The starting design is a nanobody set against a putative pre-16S rRNA nuclease from the Parcubacteria group, with its CDR2 loop at the end of a target helix and its CDR3 loop along a neighbouring strand.

The target, possibly one domain of the full protein: MRVLGIDYGTKRIGVAIGDSEAKVAVPLATLEMKNVKLKMQNVVSEIVRIMKEEDIELVVMGQGGKGSMEAKVREFAQRLRKFVPVEIVDEHFTTVQVERAMKGYGKARKGIDKDAAAAALILQGWLDRLAKA

The starting nanobody: QVQLQESGGGLVQAGGSLRLSCAASGSISNIDKSGWYRQAPGKQRELVAAIFASGYERYANSVKGRFTISRDNAANTVYLQMNSLKPEDTAVYYCNVYIEESLDSVGQYWGQGTQVTVSS

Predicted starting complex, target first:
Amino acid sequence: MRVLGIDYGTKRIGVAIGDSEAKVAVPLATLEMKNVKLKMQNVVSEIVRIMKEEDIELVVMGQGGKGSMEAKVREFAQRLRKFVPVEIVDEHFTTVQVERAMKGYGKARKGIDKDAAAAALILQGWLDRLAKA
Amino acid sequence: QVQLQESGGGLVQAGGSLRLSCAASGSISNIDKSGWYRQAPGKQRELVAAIFASGYERYANSVKGRFTISRDNAANTVYLQMNSLKPEDTAVYYCNVYIEESLDSVGQYWGQGTQVTVSS
């Protein structure tokens, strides 16, 4: 099945795509919440558009740590769950880890930034646990 | 615990119709997605149709216009109406359901499968 990975942020959202049979995740895009008050709805709609175009069956999101970010991640996930099943995982990566991963994506995905790469690492972690189950 | 009960499979002549049903029972909260997959001998399992919590429906290209997915949320039941059946539709059909288990997790459940055989 095809799976979307999300690294949620209040200004930027990293998006990755993977396949549970191929067990590989790659960066796809970064979505920007321009003017911060533009609208969780606009970002949800863009993810739903990607979900339909790429035949996504499940979304995997990083938890975003403890505190206010955790609550925001859950609020965003609740909106998505109207359109697609969502799994939240406790995965996060340092800037160094993300930058190292970006080197591996470089030629295939020119213009990839750290948010999309972080989403790919989150999704790859989920795919790796699926293989062990 | 969630259990899925499939019914409505069988043998049918080409051009005929069947209606599959899948009833979910047990501790069922919100169903985020339900649908049907099929697997023919020697082939990989493939999505046939899905319906999401929003009511959005998705179909494999090979069944568009012939198959219709629907649901009864009060009965926790999903249906597949299969019209204009072809020998190529011969497969085991599996019900698949995603059910919210917590704020953070969703459970995936599969039926045991029901055989559909389309004779020419």

Numbering runs sequentially along each chain, not by an antibody scheme. Every structure and outcome here is a model's prediction, with nothing measured at the bench.

The target's P85, between that helix and strand, is surrounded by the binder's D32, K33, F52, Y98 and V106. To one side, the binder's K33, Y37 and R58 meet the target's acidic E57 and D55. To the other, CDR3 reaches the target's R74, R81, E87 and I88. Each variant is built on the best design so far, the baseline, and compared with it. Swaps always refer to binder residues.

With D104K, predicted binding is far weaker. The aspartate forms a salt bridge with the target's R74 and a backbone hydrogen bond with its I88. Lysine gives up that charge pairing, which may matter in this starting design, but the model cannot place the variant reliably enough to tell.

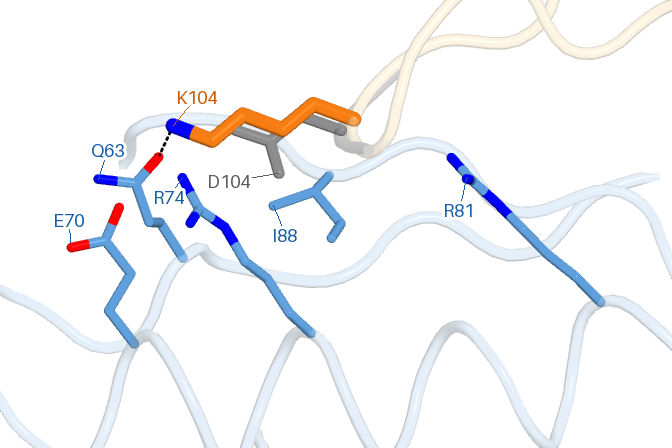
D104K near the target's E70, R74 and I88, with the old side chain gray, the new one orange and target residues blue. The close-ups each come from a single predicted structure, whose polar contacts are dashed; the discussion ignores those that don't recur across predictions.

K33R+S102I+L103W is predicted to bind much worse. In the baseline, K33 pairs with the target's E57, while S102 and L103 hydrogen-bond through their backbones to its R81. Arginine keeps the charge, and the other swaps add bulk to CDR3. No dependable pose emerges, and the effects cannot be separated.

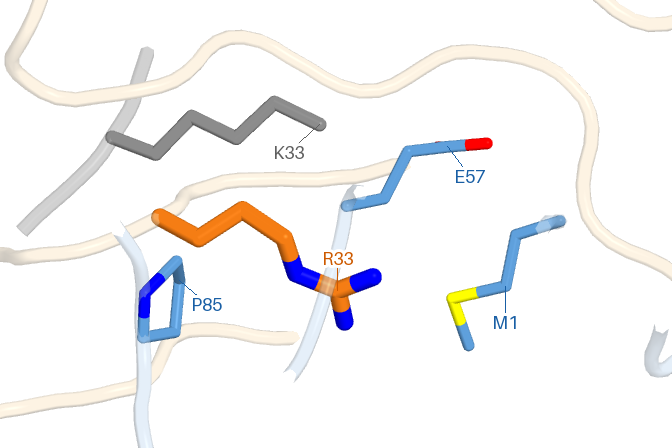
K33R beside the target's M1, E57 and P85.

For F52G+Y56H+V106I, predicted affinity falls steeply. Glycine removes the ring that lies on the target's F83, V84 and P85. Histidine shrinks the side chain against the target's M51 and K52, and isoleucine enlarges the one by P85. Lost nonpolar contact is a plausible cause, though the variant's position is uncertain.

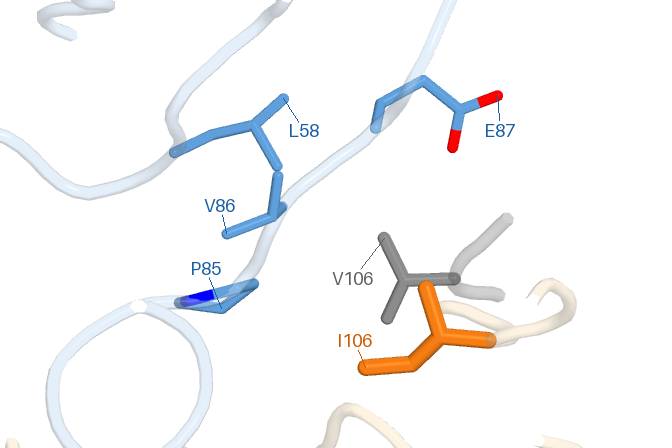
V106I laid onto the baseline's pose, by the target's L58, P85, V86 and E87.

K33Q alone is far less likely to bind, by the model, which finds no convincing fit. Glutamine can hydrogen-bond, but it cannot replace lysine's salt bridge with the target's E57. Since nothing else changes, this suggests that a positive charge matters at position 33.

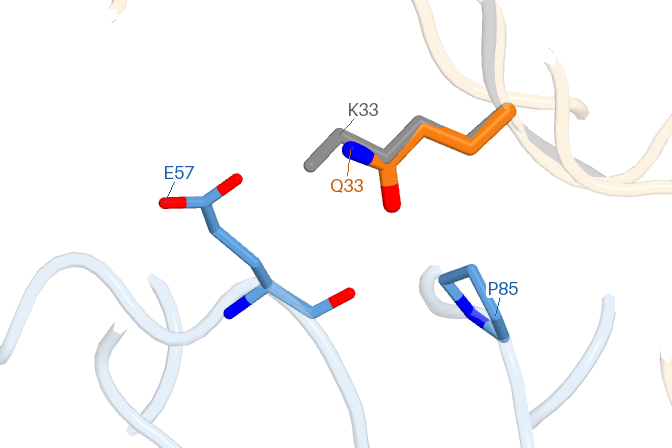
K33Q on the baseline's pose, with the target's E57 and P85.

Y98R+L103D+D104Y is predicted to bind far worse. It puts a charge where tyrosine touches the target's P85, another where leucine leans on its R74, and removes the aspartate that pairs with R74. Any of these could contribute, and there is no trustworthy complex to inspect.

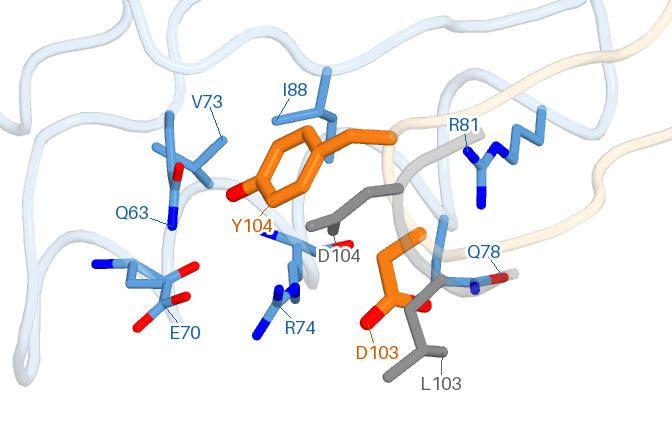
L103D and D104Y overlaid on the baseline's pose, near the target's R74, R81 and I88.

Predicted binding is also much weaker for F52W+S102Y+S105E. All three side chains grow: one over the target's F83 to P85, one near its R81, and one where serine only grazes R81, V86 and E87. Crowding, or repulsion from E87, might be responsible, but the model settles on no clear arrangement.

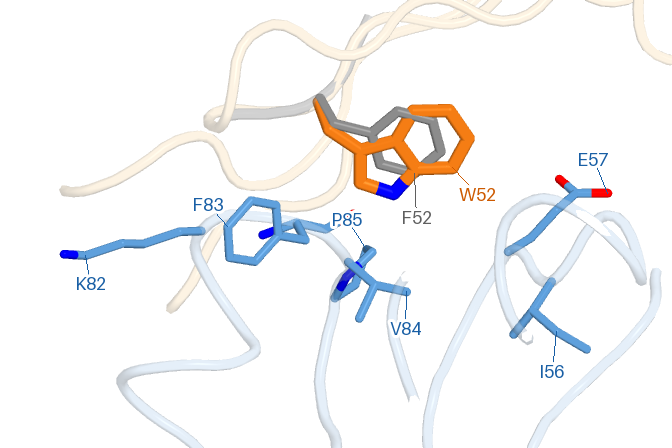
F52W laid onto the baseline's pose, beside the target's F83, V84 and P85.

D32L+F52Y+D104Y brings a large drop in predicted affinity. Leucine replaces an aspartate touching the target's P85, the ring at 52 gains a hydroxyl at a nonpolar patch, and the salt bridge to the target's R74 is given up. With the pose unresolved, no single swap can be blamed.

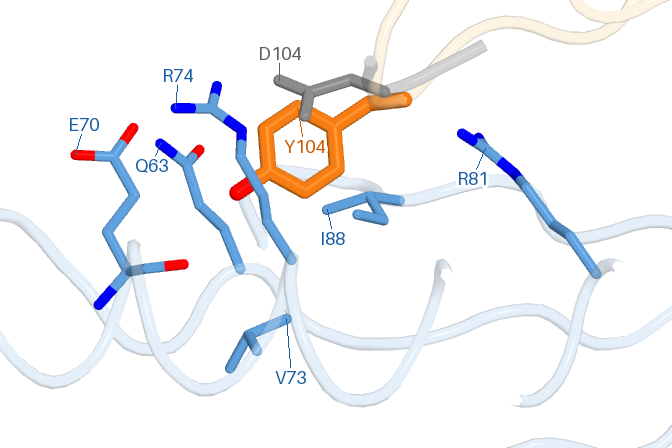
D104Y on the baseline's pose, among the target's E70, R74, R81 and I88.

S54T is predicted to bind much worse, and the model loses its confidence in the placement. Serine sits against the target's F83, with a backbone-to-backbone hydrogen bond to its K82. Threonine adds only a methyl group, so the likely reading is that this close approach leaves little room for a branched side chain.

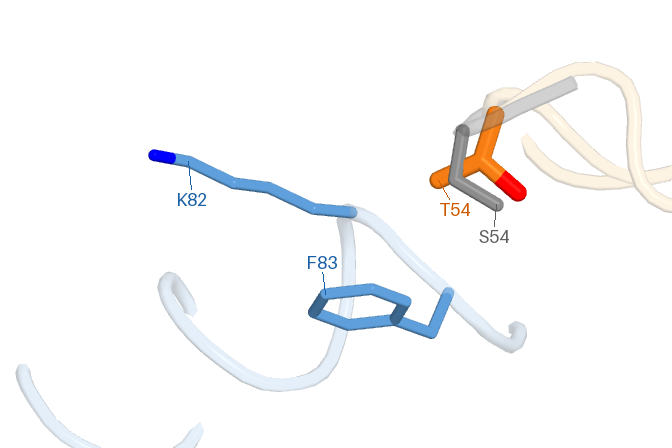
S54T next to the target's K82 and F83.

By the model, R58H+E100Q+V106K is far less likely to bind. Histidine lacks the reach and dependable charge with which arginine holds the target's D55. Glutamine neutralizes the residue against its R81, and lysine brings a charge to its nonpolar P85. No reliable structure shows which change matters.

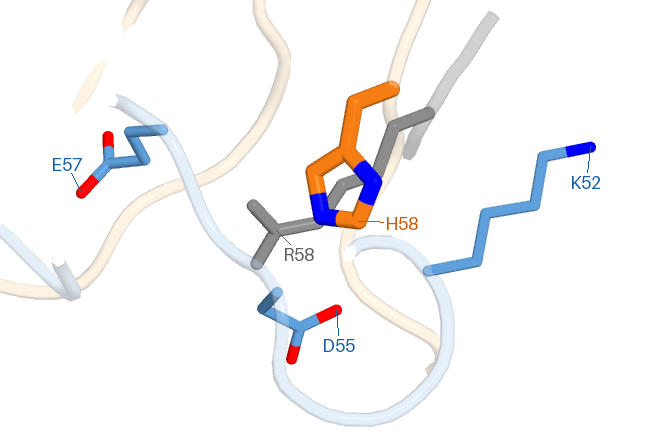
R58H near the target's K52, D55 and E57.

With D32F+A53E+L103Y, predicted affinity falls sharply. Rings replace smaller side chains by the target's P85 and R74, and glutamate replaces the alanine touching its K82. An acid beside a lysine sounds attractive, but the combination yields no credible pose, and the old contacts do not explain why.

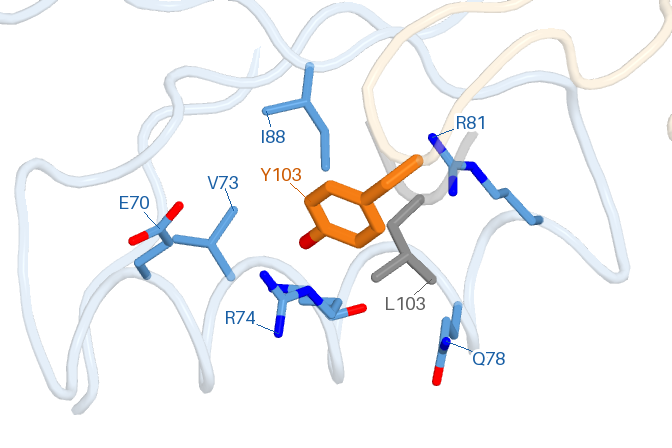
L103Y among the target's R74, Q78 and R81.

S102A is predicted to bind worse, by a more moderate margin, and its placement is doubtful. Serine's hydrogen bond to the target's R81 uses the backbone, which alanine retains, so the contacts offer no explanation. The hydroxyl might help shape the loop.

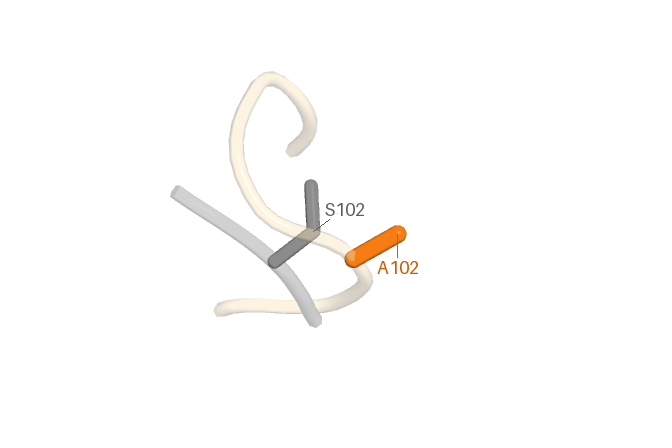
S102A, with no target residue close enough to be drawn.

Y98W is predicted to bind better. Tyrosine touches the target's P85, while tryptophan keeps that contact and also reaches its M1 and L58. The larger ring system probably covers this nonpolar patch more fully. Elsewhere, the binder's S54 settles against the target's K82, E100 gains a salt bridge with R81, and S102 loses its hydrogen bond to R81. This variant becomes the baseline.

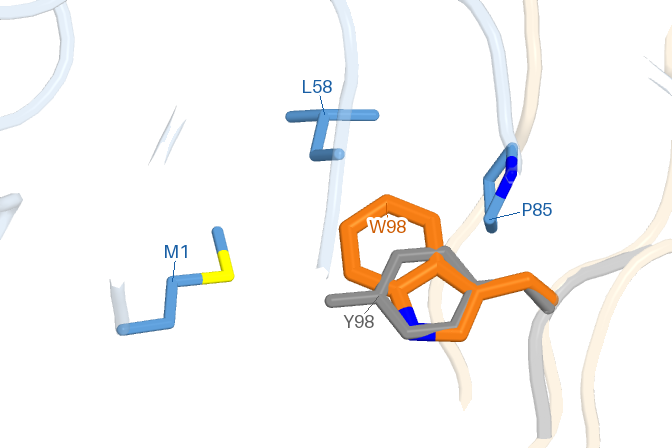
Y98W with the target's M1, L58 and P85.

Adding R58G makes predicted binding far weaker, with no well-defined complex. The arginine makes a salt bridge with the target's D55 and a hydrogen bond to that residue's backbone. Glycine can supply neither and also loosens the chain, so a long polar side chain appears valuable here.

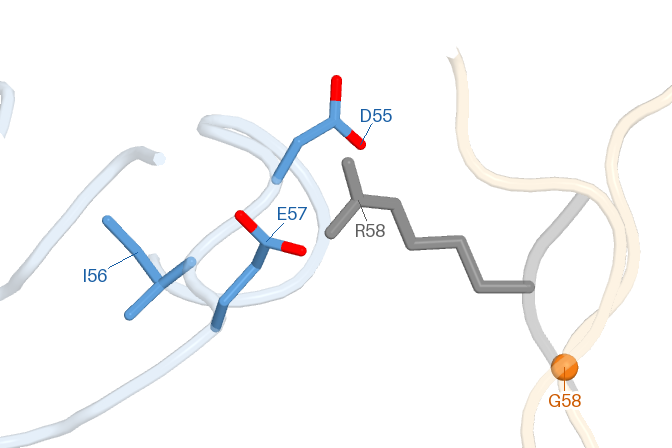
R58G near the target's D55, I56 and E57.

L103E is much less likely to bind, according to the model, which cannot dock it with any certainty. Leucine rests on the target's R74 and hydrogen-bonds through its backbone to R81. Glutamate might seem ideal near those arginines, but an arginine also has a greasy stem, and leucine may suit that surface better.

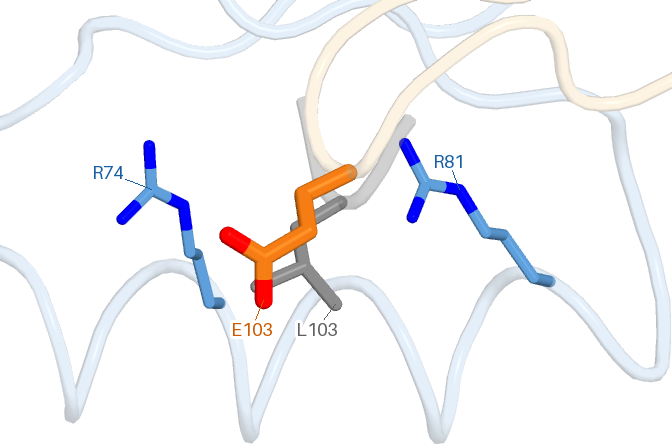
L103E beside the target's R74 and R81.

For K33R+F52M+E100Q, predicted affinity rises. Arginine keeps the salt bridge to the target's E57 and the contact with P85. Phenylalanine at 52 touches the target's F83 and V84 in this baseline, whereas flexible methionine spreads from K82 to P85. Glutamine trades a salt bridge with the target's R81 for a hydrogen bond.

The neighbours shift too. The binder's Y37, Y56 and V106 gain contact with the target's E57, F83 and V86 respectively, while D32 leaves R81 and P85, and A53 leaves K82. No swap can take sole credit, though K33R and E100Q evidently can work despite appearing in unsuccessful combinations earlier. All three carry forward with Y98W as the new baseline.

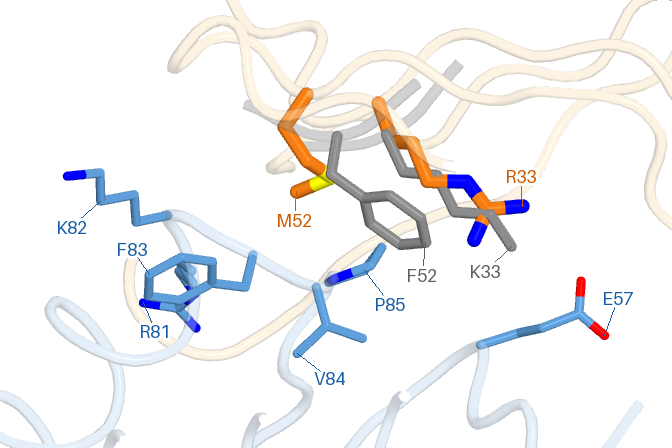
K33R and F52M with the target's E57, K82, F83, V84 and P85.

On this background, D104K leaves predicted binding about the same. Lysine loses the salt bridge to the target's R74, but pairs with its E70 and D90 and hydrogen-bonds to Q63. The backbone bond and side-chain contact with I88 survive. Either charge can find a partner here, and the improved interface may accommodate a switch that the starting design could not. The baseline keeps its aspartate.

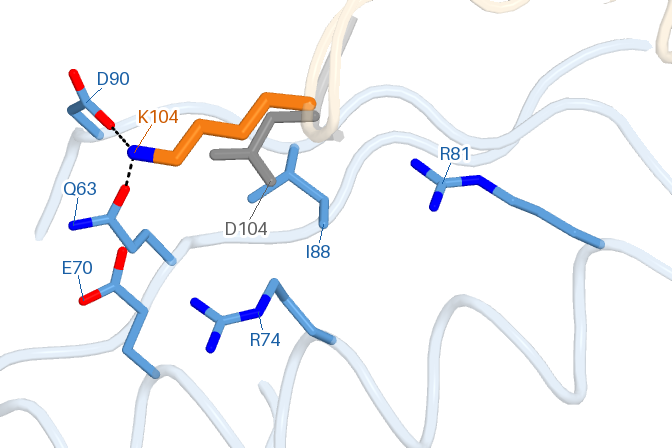
D104K among the target's Q63, E70, R74, I88 and D90.

Y56Q is predicted to bind far worse, and its pose is unreliable. In the baseline, tyrosine lies against the target's F83. Glutamine is polar and has no ring, so the loss of a broad aromatic contact is the likely cause.

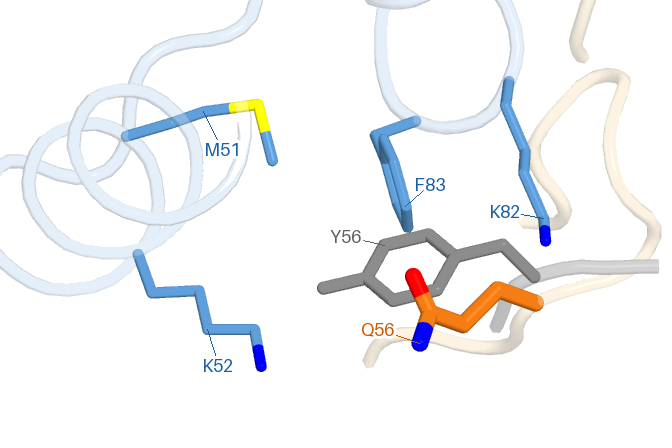
Y56Q laid onto the baseline's pose, near the target's M51, K52 and F83.

Predicted affinity drops a long way with Y56H+Q100L+D104E. Histidine still touches the target's F83, but with a smaller ring. Leucine stays against its R81 without glutamine's hydrogen bond. Glutamate preserves the links to R74 and I88, yet comes close to the target's like-charged E70. Each is a plausible cost, and none is isolated.

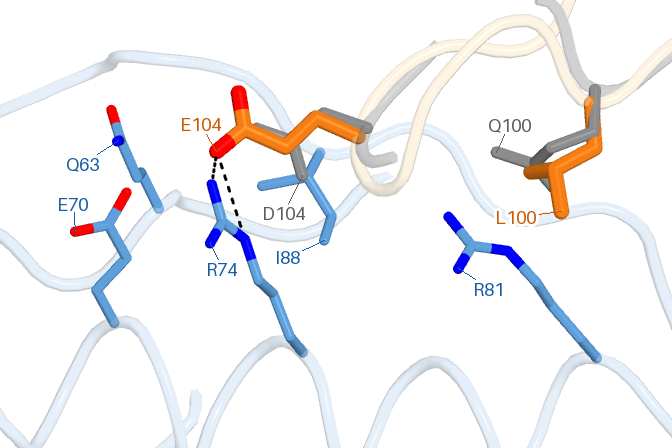
Q100L and D104E near the target's E70, R74, R81 and I88.

The best design overall is K33R+F52M+Y98W+E100Q. It is predicted to bind far better than the start, although confidence in its interface is only moderate.

Its sequence: QVQLQESGGGLVQAGGSLRLSCAASGSISNIDRSGWYRQAPGKQRELVAAIMASGYERYANSVKGRFTISRDNAANTVYLQMNSLKPEDTAVYYCNVWIQESLDSVGQYWGQGTQVTVSS

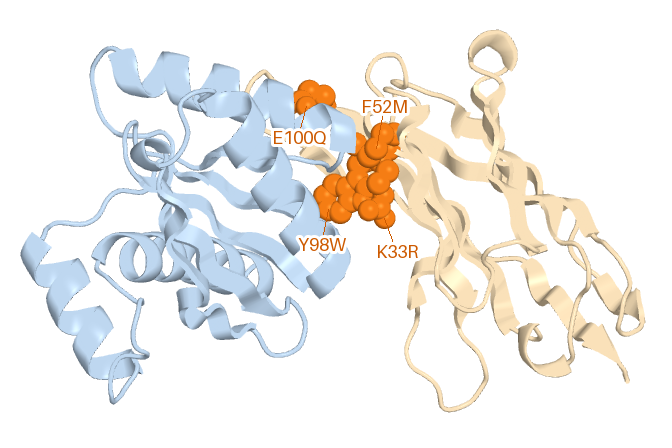
The final complex, with the target pale blue, the binder pale orange and the side chains that differ from the start as orange spheres.

The predictions favor a binder that covers the nonpolar surface around the target's P85. Tryptophan at binder position 98 is the one gain traced to a single swap. Methionine at 52 fits along the target's K82 to P85, tyrosine at 56 covers its F83, and a small serine at 54 allows a close approach to K82.

Around that core, they favor a positive side chain at 33 for the target's E57, supported by Y37, and arginine at 58, which in the final design hydrogen-bonds to the backbone of the target's I56. In CDR3, glutamine at 100 suits the target's R81, while the backbones of L103, D104 and V106 bond to its R81, I88 and E87. Aspartate is the safer choice at 104, with lysine tolerated only on the improved background.

The changes to avoid, by these predictions, are neutralizing 33, branching at 54, replacing the ring at 56 with glutamine, stripping the side chain from 58, removing the hydroxyl at 102 and putting an acid at 103. A nearby opposite charge on the target is not enough reason to give up a nonpolar contact.